Target: Pyridoxamine 5'-phosphate oxidase family protein, from Bacteria: MIIVEKAGELIAKSSEITLASINENGYPRICVLSKTKSEGIRKLWVSTGTNSVKVRHFIENPKASACICIDGNSITLLGRVSIMQDPIIKKEMWLDWFINHYSGGIDDPNYCILEFETIEATLWIDGEFVTVGGDQI

Starting design, a nanobody numbered sequentially along its chain: QVQLQESGGGLVQAGGSLRLSCVASGRTDLIIQIVWFRQAPGKERKFVAAINGPLILYAESVKGRFTISRDNAKNTVHLQMNSLKPEDTAVYYCHSIIRGGLPDYWGKGTQVTVSS

A model of the two together, with the target as the first chain:
Amino acid sequence: MIIVEKAGELIAKSSEITLASINENGYPRICVLSKTKSEGIRKLWVSTGTNSVKVRHFIENPKASACICIDGNSITLLGRVSIMQDPIIKKEMWLDWFINHYSGGIDDPNYCILEFETIEATLWIDGEFVTVGGDQI
Amino acid sequence: QVQLQESGGGLVQAGGSLRLSCVASGRTDLIIQIVWFRQAPGKERKFVAAINGPLILYAESVKGRFTISRDNAKNTVHLQMNSLKPEDTAVYYCHSIIRGGLPDYWGKGTQVTVSS
């Protein structure tokens, strides 16, 4: 679908996403995270601290939502988050400026990558509105 | 795909110990996270402990009493449960998440009963 391809292009040019986790009391908690990579609307990777509240939330409940708002467009994703501790993935996702947050570099124990996988997307792009899931992702 | 099988449950008196095992088979190379959950009768399933690479996390109610560990040679995750209390009585489930996919994998569960 053309709108889904457009959404993927908009995500690819974004440096940040808004990500929601579910806390221990069932309330959503939202934060802004640096996006390191994306594959269409299907998968997003973001960096965060291993000791952060959201990592604990995702270990207990991987259900998540992400939002990207850019150029008057809105992309809302429902999905799941996995905590990626694989050194190969952490090296792949490393950006040079991360040293300012993770002073131990790629091996910093607080350096963590989250992988978001989309189950459903609601797209508002160039005046068009659609919700997609399954094979359309 | 992945299959998980729990073992090591049983009946134990308060203050006793049990060691649960979760044995994984199939595409075990894809497993990135193993979590123990437990479910008491009539209650929702609750988080107990998790292992994801070097990351280990415990529910507050079990910290200092339970220890999660991994034996990669046997594709097995253990939950050592010490100082057991009646409120630890539940079915304990092993759960896995894999890289590159959405599906969760669950074991069938193992019953732990702690008598007063």
């Amino acid at each position: 679908m053309i709108i889904v391809e457009k959404a993927g292009e908009l995500i690819a040019k974004s440096s940040e996403i808004t990500l929601a986790s579910i806390n221990e009391n069932g309330y959503p908690r939202i934060c802004v995270l640096s996006k390191t990579k994306s594959e269409g609307i299907r998968k997003l990777w973001v960096s965060t601290g291993t000791n952060s509240v959201k990592v604990r939330h995702f270990i207990e409940n991987p259900k998540a939502s992400a939002c990207i708002c850019i150029d008057g467009n809105s992309i809302t994703l429902l999905g799941r988050v996995s905590i990626m501790q694989d050194p190969i993935i952490k090296k792949e996702m490393w950006l040079d400026w991360f040293i300012n947050h993770y002073s131990g570099g790629i091996d910093d124990p607080n350096y963590c990558i989250l992988e978001f996988e989309t189950i459903e997307a609601t797209l508002w792009i160039d005046g068009e509105f659609v919700t997609v899931g399954g094979d359309q992702i | 795909q992945v299959q998980l099988q729990e073992s090591g449950g049983g009946l134990v008196q308060a203050g006793g110990s049990l060691r649960l095992s979760c044995v994984a088979s199939g595409r075990t190379d894809l497993i990135i996270q193993i979590v123990w959950f437990r479910q008491a009768p009539g209650k929702e399933r609750k988080f107990v402990a998790a292992i994801n690479g070097p990351l280990i996390l415990y529910a507050e109610s079990v910290k200092g009493r339970f220890t999660i560990s991994r034996d990669n040679a046997k594709n097995t995750v253990h939950l050592q449960m010490n100082s057991l209390k009646p409120e630890d009585t539940a079915v304990y489930y092993c759960h896995s998440i894999i890289r590159g996919g959405l599906p969760d994998y669950w074991g069938k569960g193992t019953q732990v009963t702690v008598s007063s």

Structures and outcomes alike are computed: every verdict on binding here reflects predicted interface quality, and no experiment stands behind it.

## Variant 1: positions 52 and 57

Both residues sit in CDR2 of the starting design, the first baseline. The side chain of N52 hydrogen-bonds to the backbone of the target's I83, and L57 lies against the target's R56 and I59. What does N52I + L57Y do to the binder's affinity for the target?

It is predicted to lower it, so the baseline stands. I52 now rests on I59 and I83 but has no hydrogen bond, while Y57 gains one to the backbone of T50 and touches V55 and I59. A likely reason is that nonpolar I52 cannot replace the polar contact N52 made.

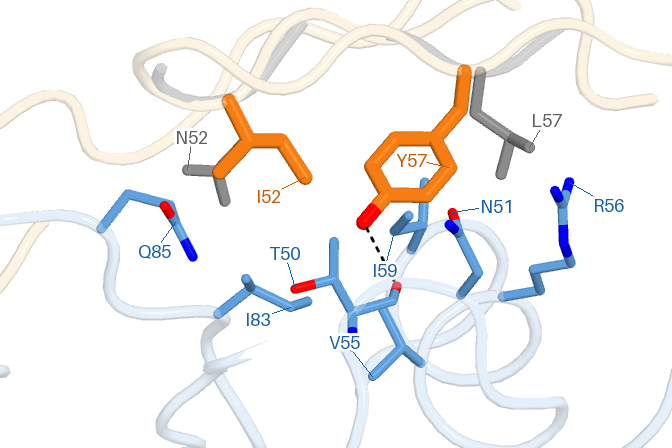
N52I + L57Y beside the target's T50, V55, R56, I59 and I83, with old side chains in gray, new ones in orange and target residues in blue. These views use one predicted model apiece and draw its polar contacts as dashes; some don't hold up in repeat predictions, and the text doesn't count them.

## Variant 2: positions 32, 54, 97 and 100

I32 in CDR1 touches the target's M84, P54 in CDR2 touches Q85, and I97 in CDR3 touches P62. G100, also in CDR3, only grazes K43, E115 and E117. Does I32T + P54D + I97T + G100S bring about stronger binding than the baseline's?

No, predicted binding weakens greatly, and the baseline is kept. The model finds no placement it trusts, so no new contacts can be read. P54D puts a charge where a nonpolar residue sat, which may cost something, but four replacements together hide the culprit.

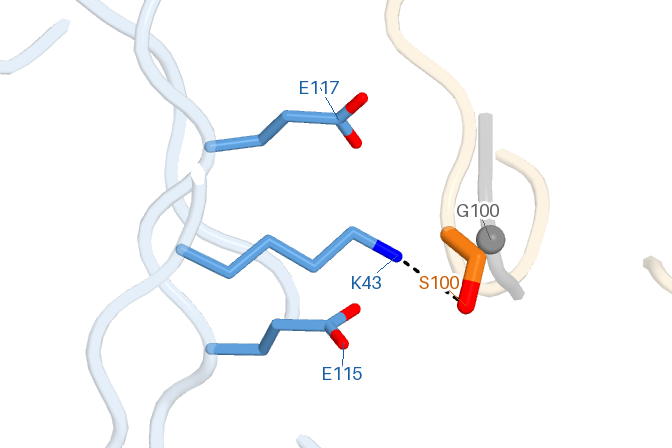
G100S near the target's K43, E115 and E117.

## Variant 3: positions 32, 99, 101 and 104

I32 again meets M84. In CDR3, R99 lies against the target's I89, G101 lightly touches E117, and D104 forms a salt bridge with R80. How does I32R + R99T + G101D + D104R look for binding?

Poor: predicted binding deteriorates badly, and the baseline is unchanged. No reliable arrangement emerges. D104R probably hurts, since it sets a positive charge facing the positive R80, though its share is not isolated.

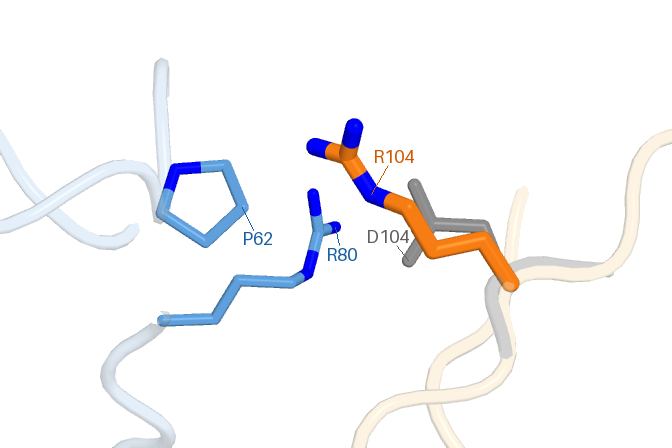
D104R, laid onto the earlier design's pose, near the target's P62 and R80.

## Variant 4: positions 52 and 57

N52 still holds the backbone of I83, and L57 still covers R56 and I59. If you have time, could you check whether N52T + L57F gives the target a stronger partner than the baseline?

No, a much weaker one by prediction, so neither replacement is carried forward. The modelled complex is too uncertain to show new contacts. Both changes are modest in chemistry, and the baseline's contacts do not explain so large a drop.

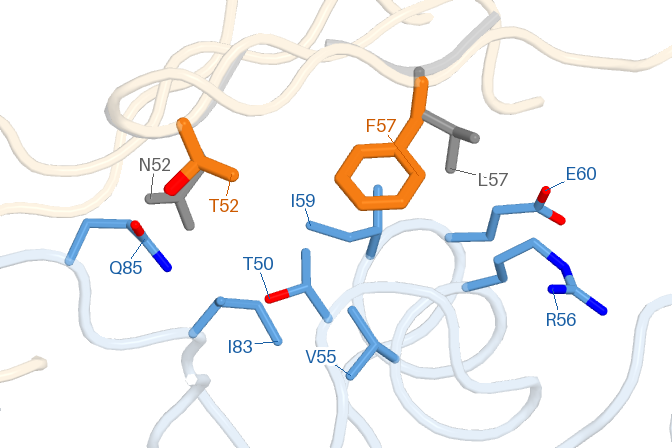
N52T + L57F near the target's T50, V55, R56, I59, I83 and Q85.

## Variant 5: positions 52 and 57

The same two CDR2 residues change, with the same starting contacts: N52 to the backbone of I83, L57 to R56 and I59. What does N52H + L57F do to the binder's affinity for the target?

It lowers it sharply, according to the prediction, and the baseline remains. Again the model commits to no binding arrangement. H52 is bulkier than N52 and may crowd the site, but the pair cannot be separated.

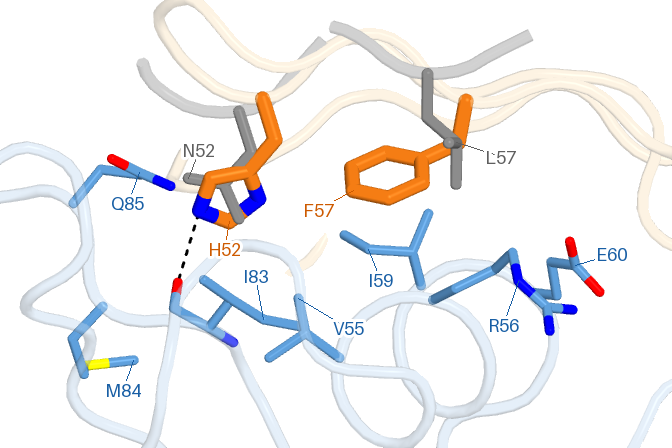
N52H + L57F near the target's V55, R56, I59, I83 and Q85.

## Variant 6: positions 32 and 100

I32 touches M84, and G100, with no side chain, passes lightly by K43, E115 and E117. Does I32V + G100Y bring about stronger binding than the baseline's?

No, binding is predicted to weaken greatly, and the baseline stays. The new residues have no dependable position. I32V is a small change between nonpolar residues, so the large ring of Y100 is the likelier problem, perhaps through crowding.

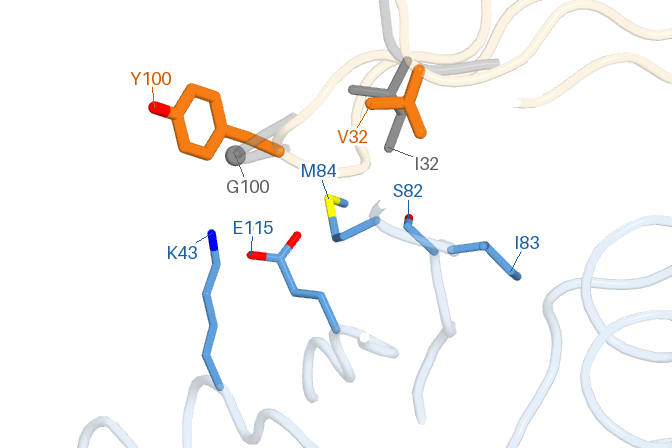
I32V + G100Y near the target's K43, S82, I83, M84 and E115.

## Variant 7: positions 52, 55, 57 and 97

N52 and L57 keep their contacts with I83 and with R56 and I59. L55, also in CDR2, covers the target's T50 and I59, and I97 in CDR3 covers P62. How does N52L + L55N + L57M + I97Y look for binding?

Poor, with a large predicted loss; the baseline is retained. The contacts dissolve into an unreliable model. One plausible cost is L55N, which puts a polar side chain against nonpolar I59, but three other changes accompany it.

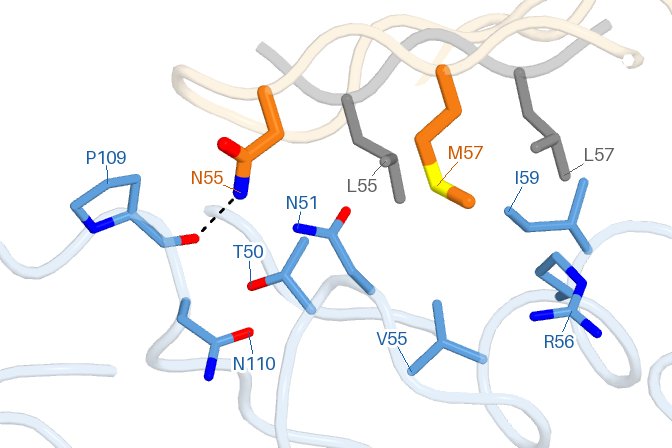
L55N + L57M near the target's T50, V55, R56, I59 and P109.

## Variant 8: positions 52, 57, 99 and 102

Besides N52 on I83 and L57 on R56 and I59, two CDR3 residues change: R99, which touches I89, and L102, which lies against R80, E117 and I119. If you have time, could you check whether N52Q + L57F + R99N + L102N gives the target a stronger partner than the baseline?

No, a far weaker one is predicted, and the baseline holds. The model cannot settle the interface. Polar N102 probably suits the neighborhood of I119 less well than L102, though the blame cannot be assigned.

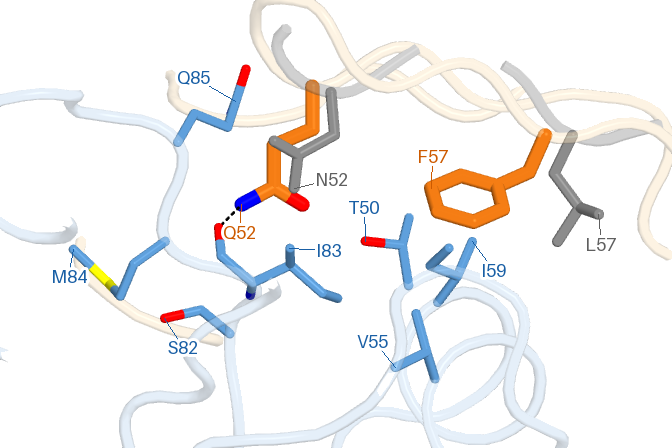
N52Q + L57F near the target's T50, V55, I59, I83 and Q85.

## Variant 9: positions 50, 55, 100 and 102

A50 in CDR2 just reaches I59, and L55 covers T50 and I59. In CDR3, G100 grazes K43, E115 and E117, while L102 lies on R80, E117 and I119. What does A50I + L55K + G100D + L102A do to the binder's affinity for the target?

It is predicted to lower it heavily, leaving the baseline in place. No credible contacts replace the old ones. G100D may contribute by bringing a negative charge close to the negative E115 and E117.

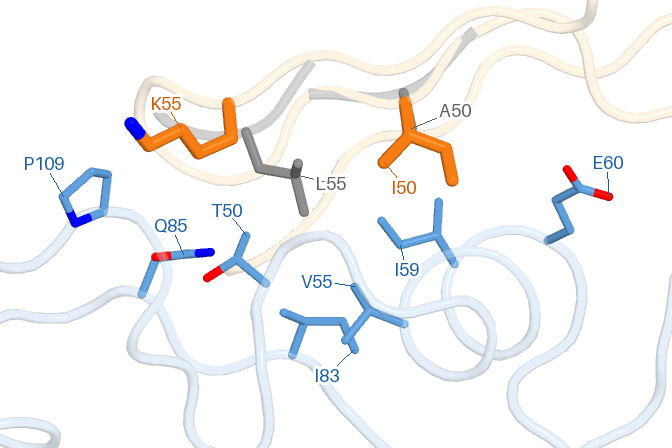
A50I + L55K, laid onto the earlier design's pose, near the target's T50, V55, I59, I83 and Q85.

## Variant 10: positions 54, 55, 57 and 102

P54 touches Q85, L55 touches T50 and I59, L57 touches R56 and I59, and L102 touches R80, E117 and I119. Does P54I + L55D + L57Y + L102F bring about stronger binding than the baseline's?

No, the predicted binding is much weaker, and nothing is carried forward. The computed interface is not trustworthy enough to read. L55D likely hurts by placing a charge beside nonpolar I59, but it is not tested alone.

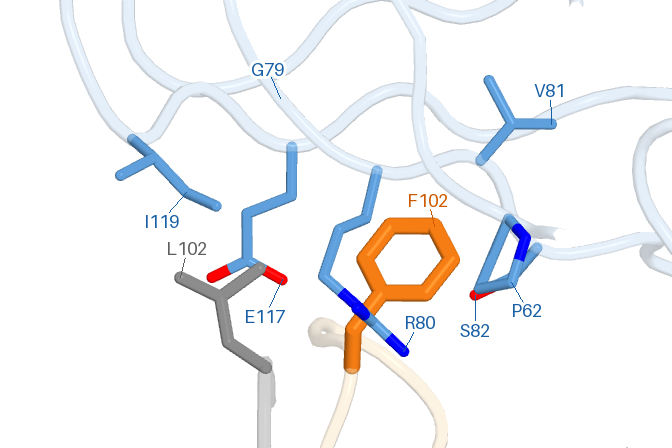
L102F, laid onto the earlier design's pose, near the target's R80, E117 and I119.

## Variant 11: positions 52, 55, 97 and 104

N52 bonds to the backbone of I83, L55 covers T50 and I59, I97 covers P62, and D104 pairs with R80. How does N52D + L55V + I97H + D104E look for binding?

Poor, with predicted binding falling steeply; the baseline stays. The model again offers no firm contacts. E104 keeps the negative charge of D104, so charge loss at R80 cannot be the explanation, and the contacts offer no clear alternative.

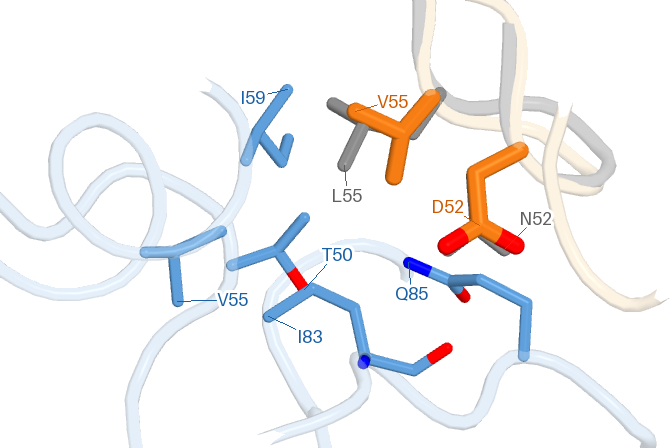
N52D + L55V, laid onto the earlier design's pose, near the target's T50, V55, I59, I83 and Q85.

## Variant 12: positions 54, 57, 98 and 99

P54 touches Q85, L57 covers R56 and I59, and R99 lies on I89. I98, between the CDR3 contacts, has no steady hold on the target. If you have time, could you check whether P54S + L57F + I98S + R99T gives the target a stronger partner than the baseline?

Yes, a stronger partner is predicted, and all four replacements enter the new baseline. F57 stays on I59, S54 only brushes Q85, the backbone of S98 hydrogen-bonds to R80, and T99 hydrogen-bonds to E115. Small, polar T99 probably suits the acidic E115, but the gain belongs to the group.

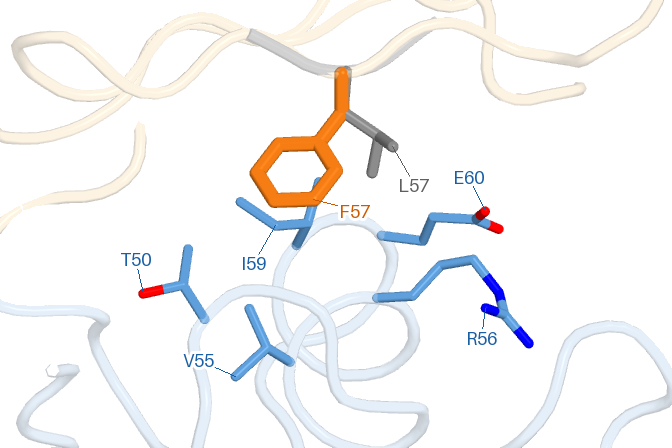
L57F near the target's T50, V55, R56, I59 and E60.

## Variant 13: positions 54, 55, 97 and 101

In the new baseline, S54 brushes Q85 and L55 lies on T50 and Q85. I97 lightly meets P62, R80 and S82, and G101 lightly meets E117. What does S54Q + L55Y + I97V + G101N do to the binder's affinity for the target?

It lowers it greatly in the prediction, so the baseline is unchanged. No confident contacts survive. Three of the new side chains are larger than the old, so crowding is a reasonable guess, not a demonstrated cause.

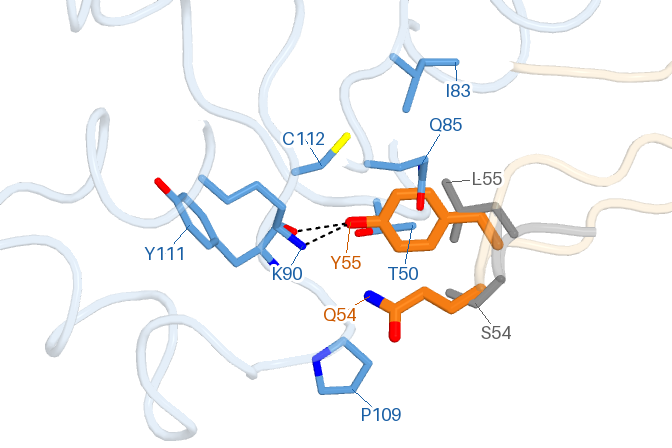
S54Q + L55Y near the target's T50, I83, Q85, P109 and Y111.

## Variant 14: positions 55, 97, 99 and 101

L55 rests on T50 and Q85, I97 has its light contacts with P62, R80 and S82, T99 hydrogen-bonds to E115, and G101 skims E117. Does L55N + I97L + T99S + G101S bring about stronger binding than the baseline's?

No, much weaker binding is predicted, and the baseline is kept. The model loses its grip on the complex. S99 keeps a hydroxyl group, so that change looks mild; trading nonpolar L55 for polar N55 may matter more.

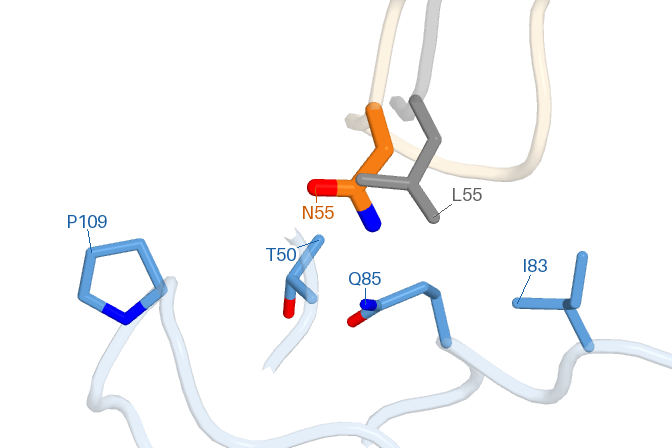
L55N near the target's T50, I83, Q85 and P109.

## Variant 15: positions 32 and 97

I32 now lies against S82, and I97 still makes only light contact with P62, R80 and S82. How does I32T + I97R look for binding?

Promising: predicted binding improves, and both replacements join the baseline. The side chain of R97 hydrogen-bonds to the backbone of F58, I59 and E60 and lies on P62. T32 touches S82, I83 and M84 only lightly, while the backbone of G101 gains a hydrogen bond to E117. The long, polar R97 probably helps most, though the two changes arrive together.

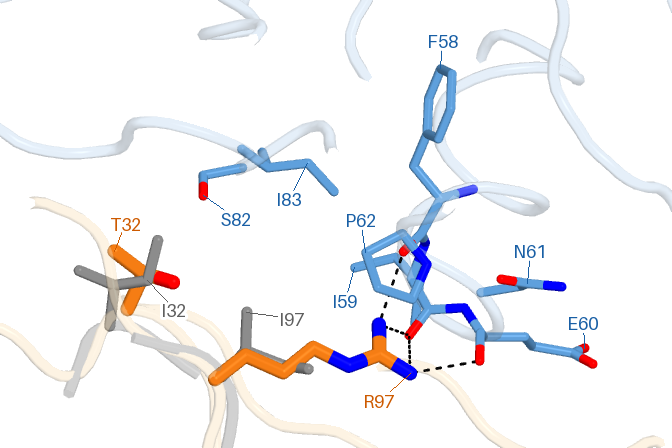
I32T + I97R near the target's F58, I59, E60, P62, S82 and I83.

## Variant 16: positions 30, 33, 50 and 52

L30 in CDR1 has no steady contact. Q33, also in CDR1, lies on I59 and hydrogen-bonds to its backbone; A50 grazes I59; N52 bonds to the backbone of I83. If you have time, could you check whether L30G + Q33M + A50P + N52T gives the target a stronger partner than the baseline?

Yes, a far stronger one by prediction, and all four are carried forward. M33 covers I83, P50 covers I59, and T52 covers Q85, while G30 still touches nothing steadily. The unchanged framework residues F37, K46 and F47 gain contacts with E60, the backbone of E24, and R56. Nonpolar M33 and P50 probably suit nonpolar I83 and I59, enough to offset two lost hydrogen bonds.

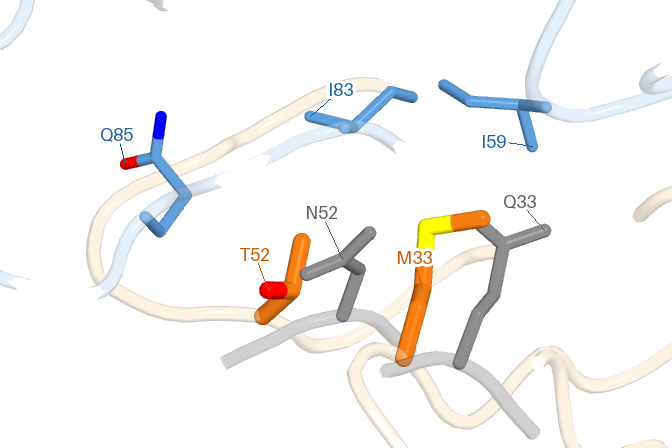
Q33M + N52T near the target's I59, I83 and Q85.

## The final design

This last baseline is the best design overall, predicted to bind far better than the start. It carries L30G, I32T, Q33M, A50P, N52T, P54S, L57F, I97R, I98S and R99T: QVQLQESGGGLVQAGGSLRLSCVASGRTDGITMIVWFRQAPGKERKFVAPITGSLIFYAESVKGRFTISRDNAKNTVHLQMNSLKPEDTAVYYCHSRSTGGLPDYWGKGTQVTVSS

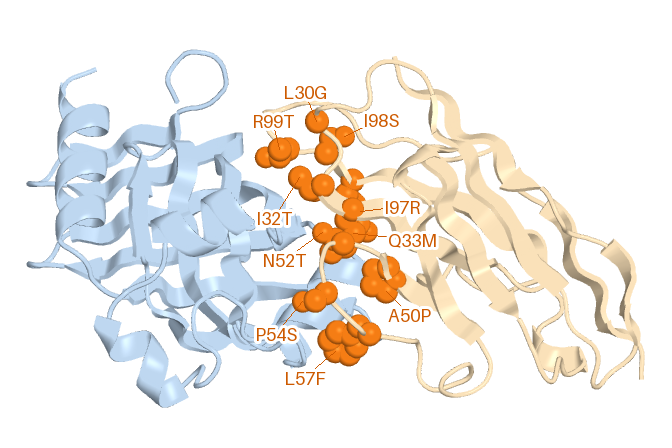
The whole final complex, with the target in pale blue, the binder in pale orange and the side chains that differ from the start as orange spheres.

## What this target wants from a binder

The predictions favor nonpolar side chains over the target's V55, I59 and I83: F57, P50 and M33 fill this role, with the framework's F47 beside them. F57 also appears in variants that fail, so it depends on its partners. L55 is best left alone, since polar, charged, smaller and larger replacements all accompany losses.

At position 97, R is favored for its reach to the backbone of F58, I59 and E60; T, Y, H, V and L all sit in losing groups. Small polar residues suit the edges, with S54 and T52 at Q85 and T99 at E115 and E117, yet T52 fails in an earlier pairing.

D104 is worth keeping opposite R80, as both R and E there coincide with losses. So are G100 and G101, whose backbones hydrogen-bond to E117 in the final model, and L102, which no tried replacement improves on. Most of these changes were tested in groups, so each lesson about a single position remains tentative.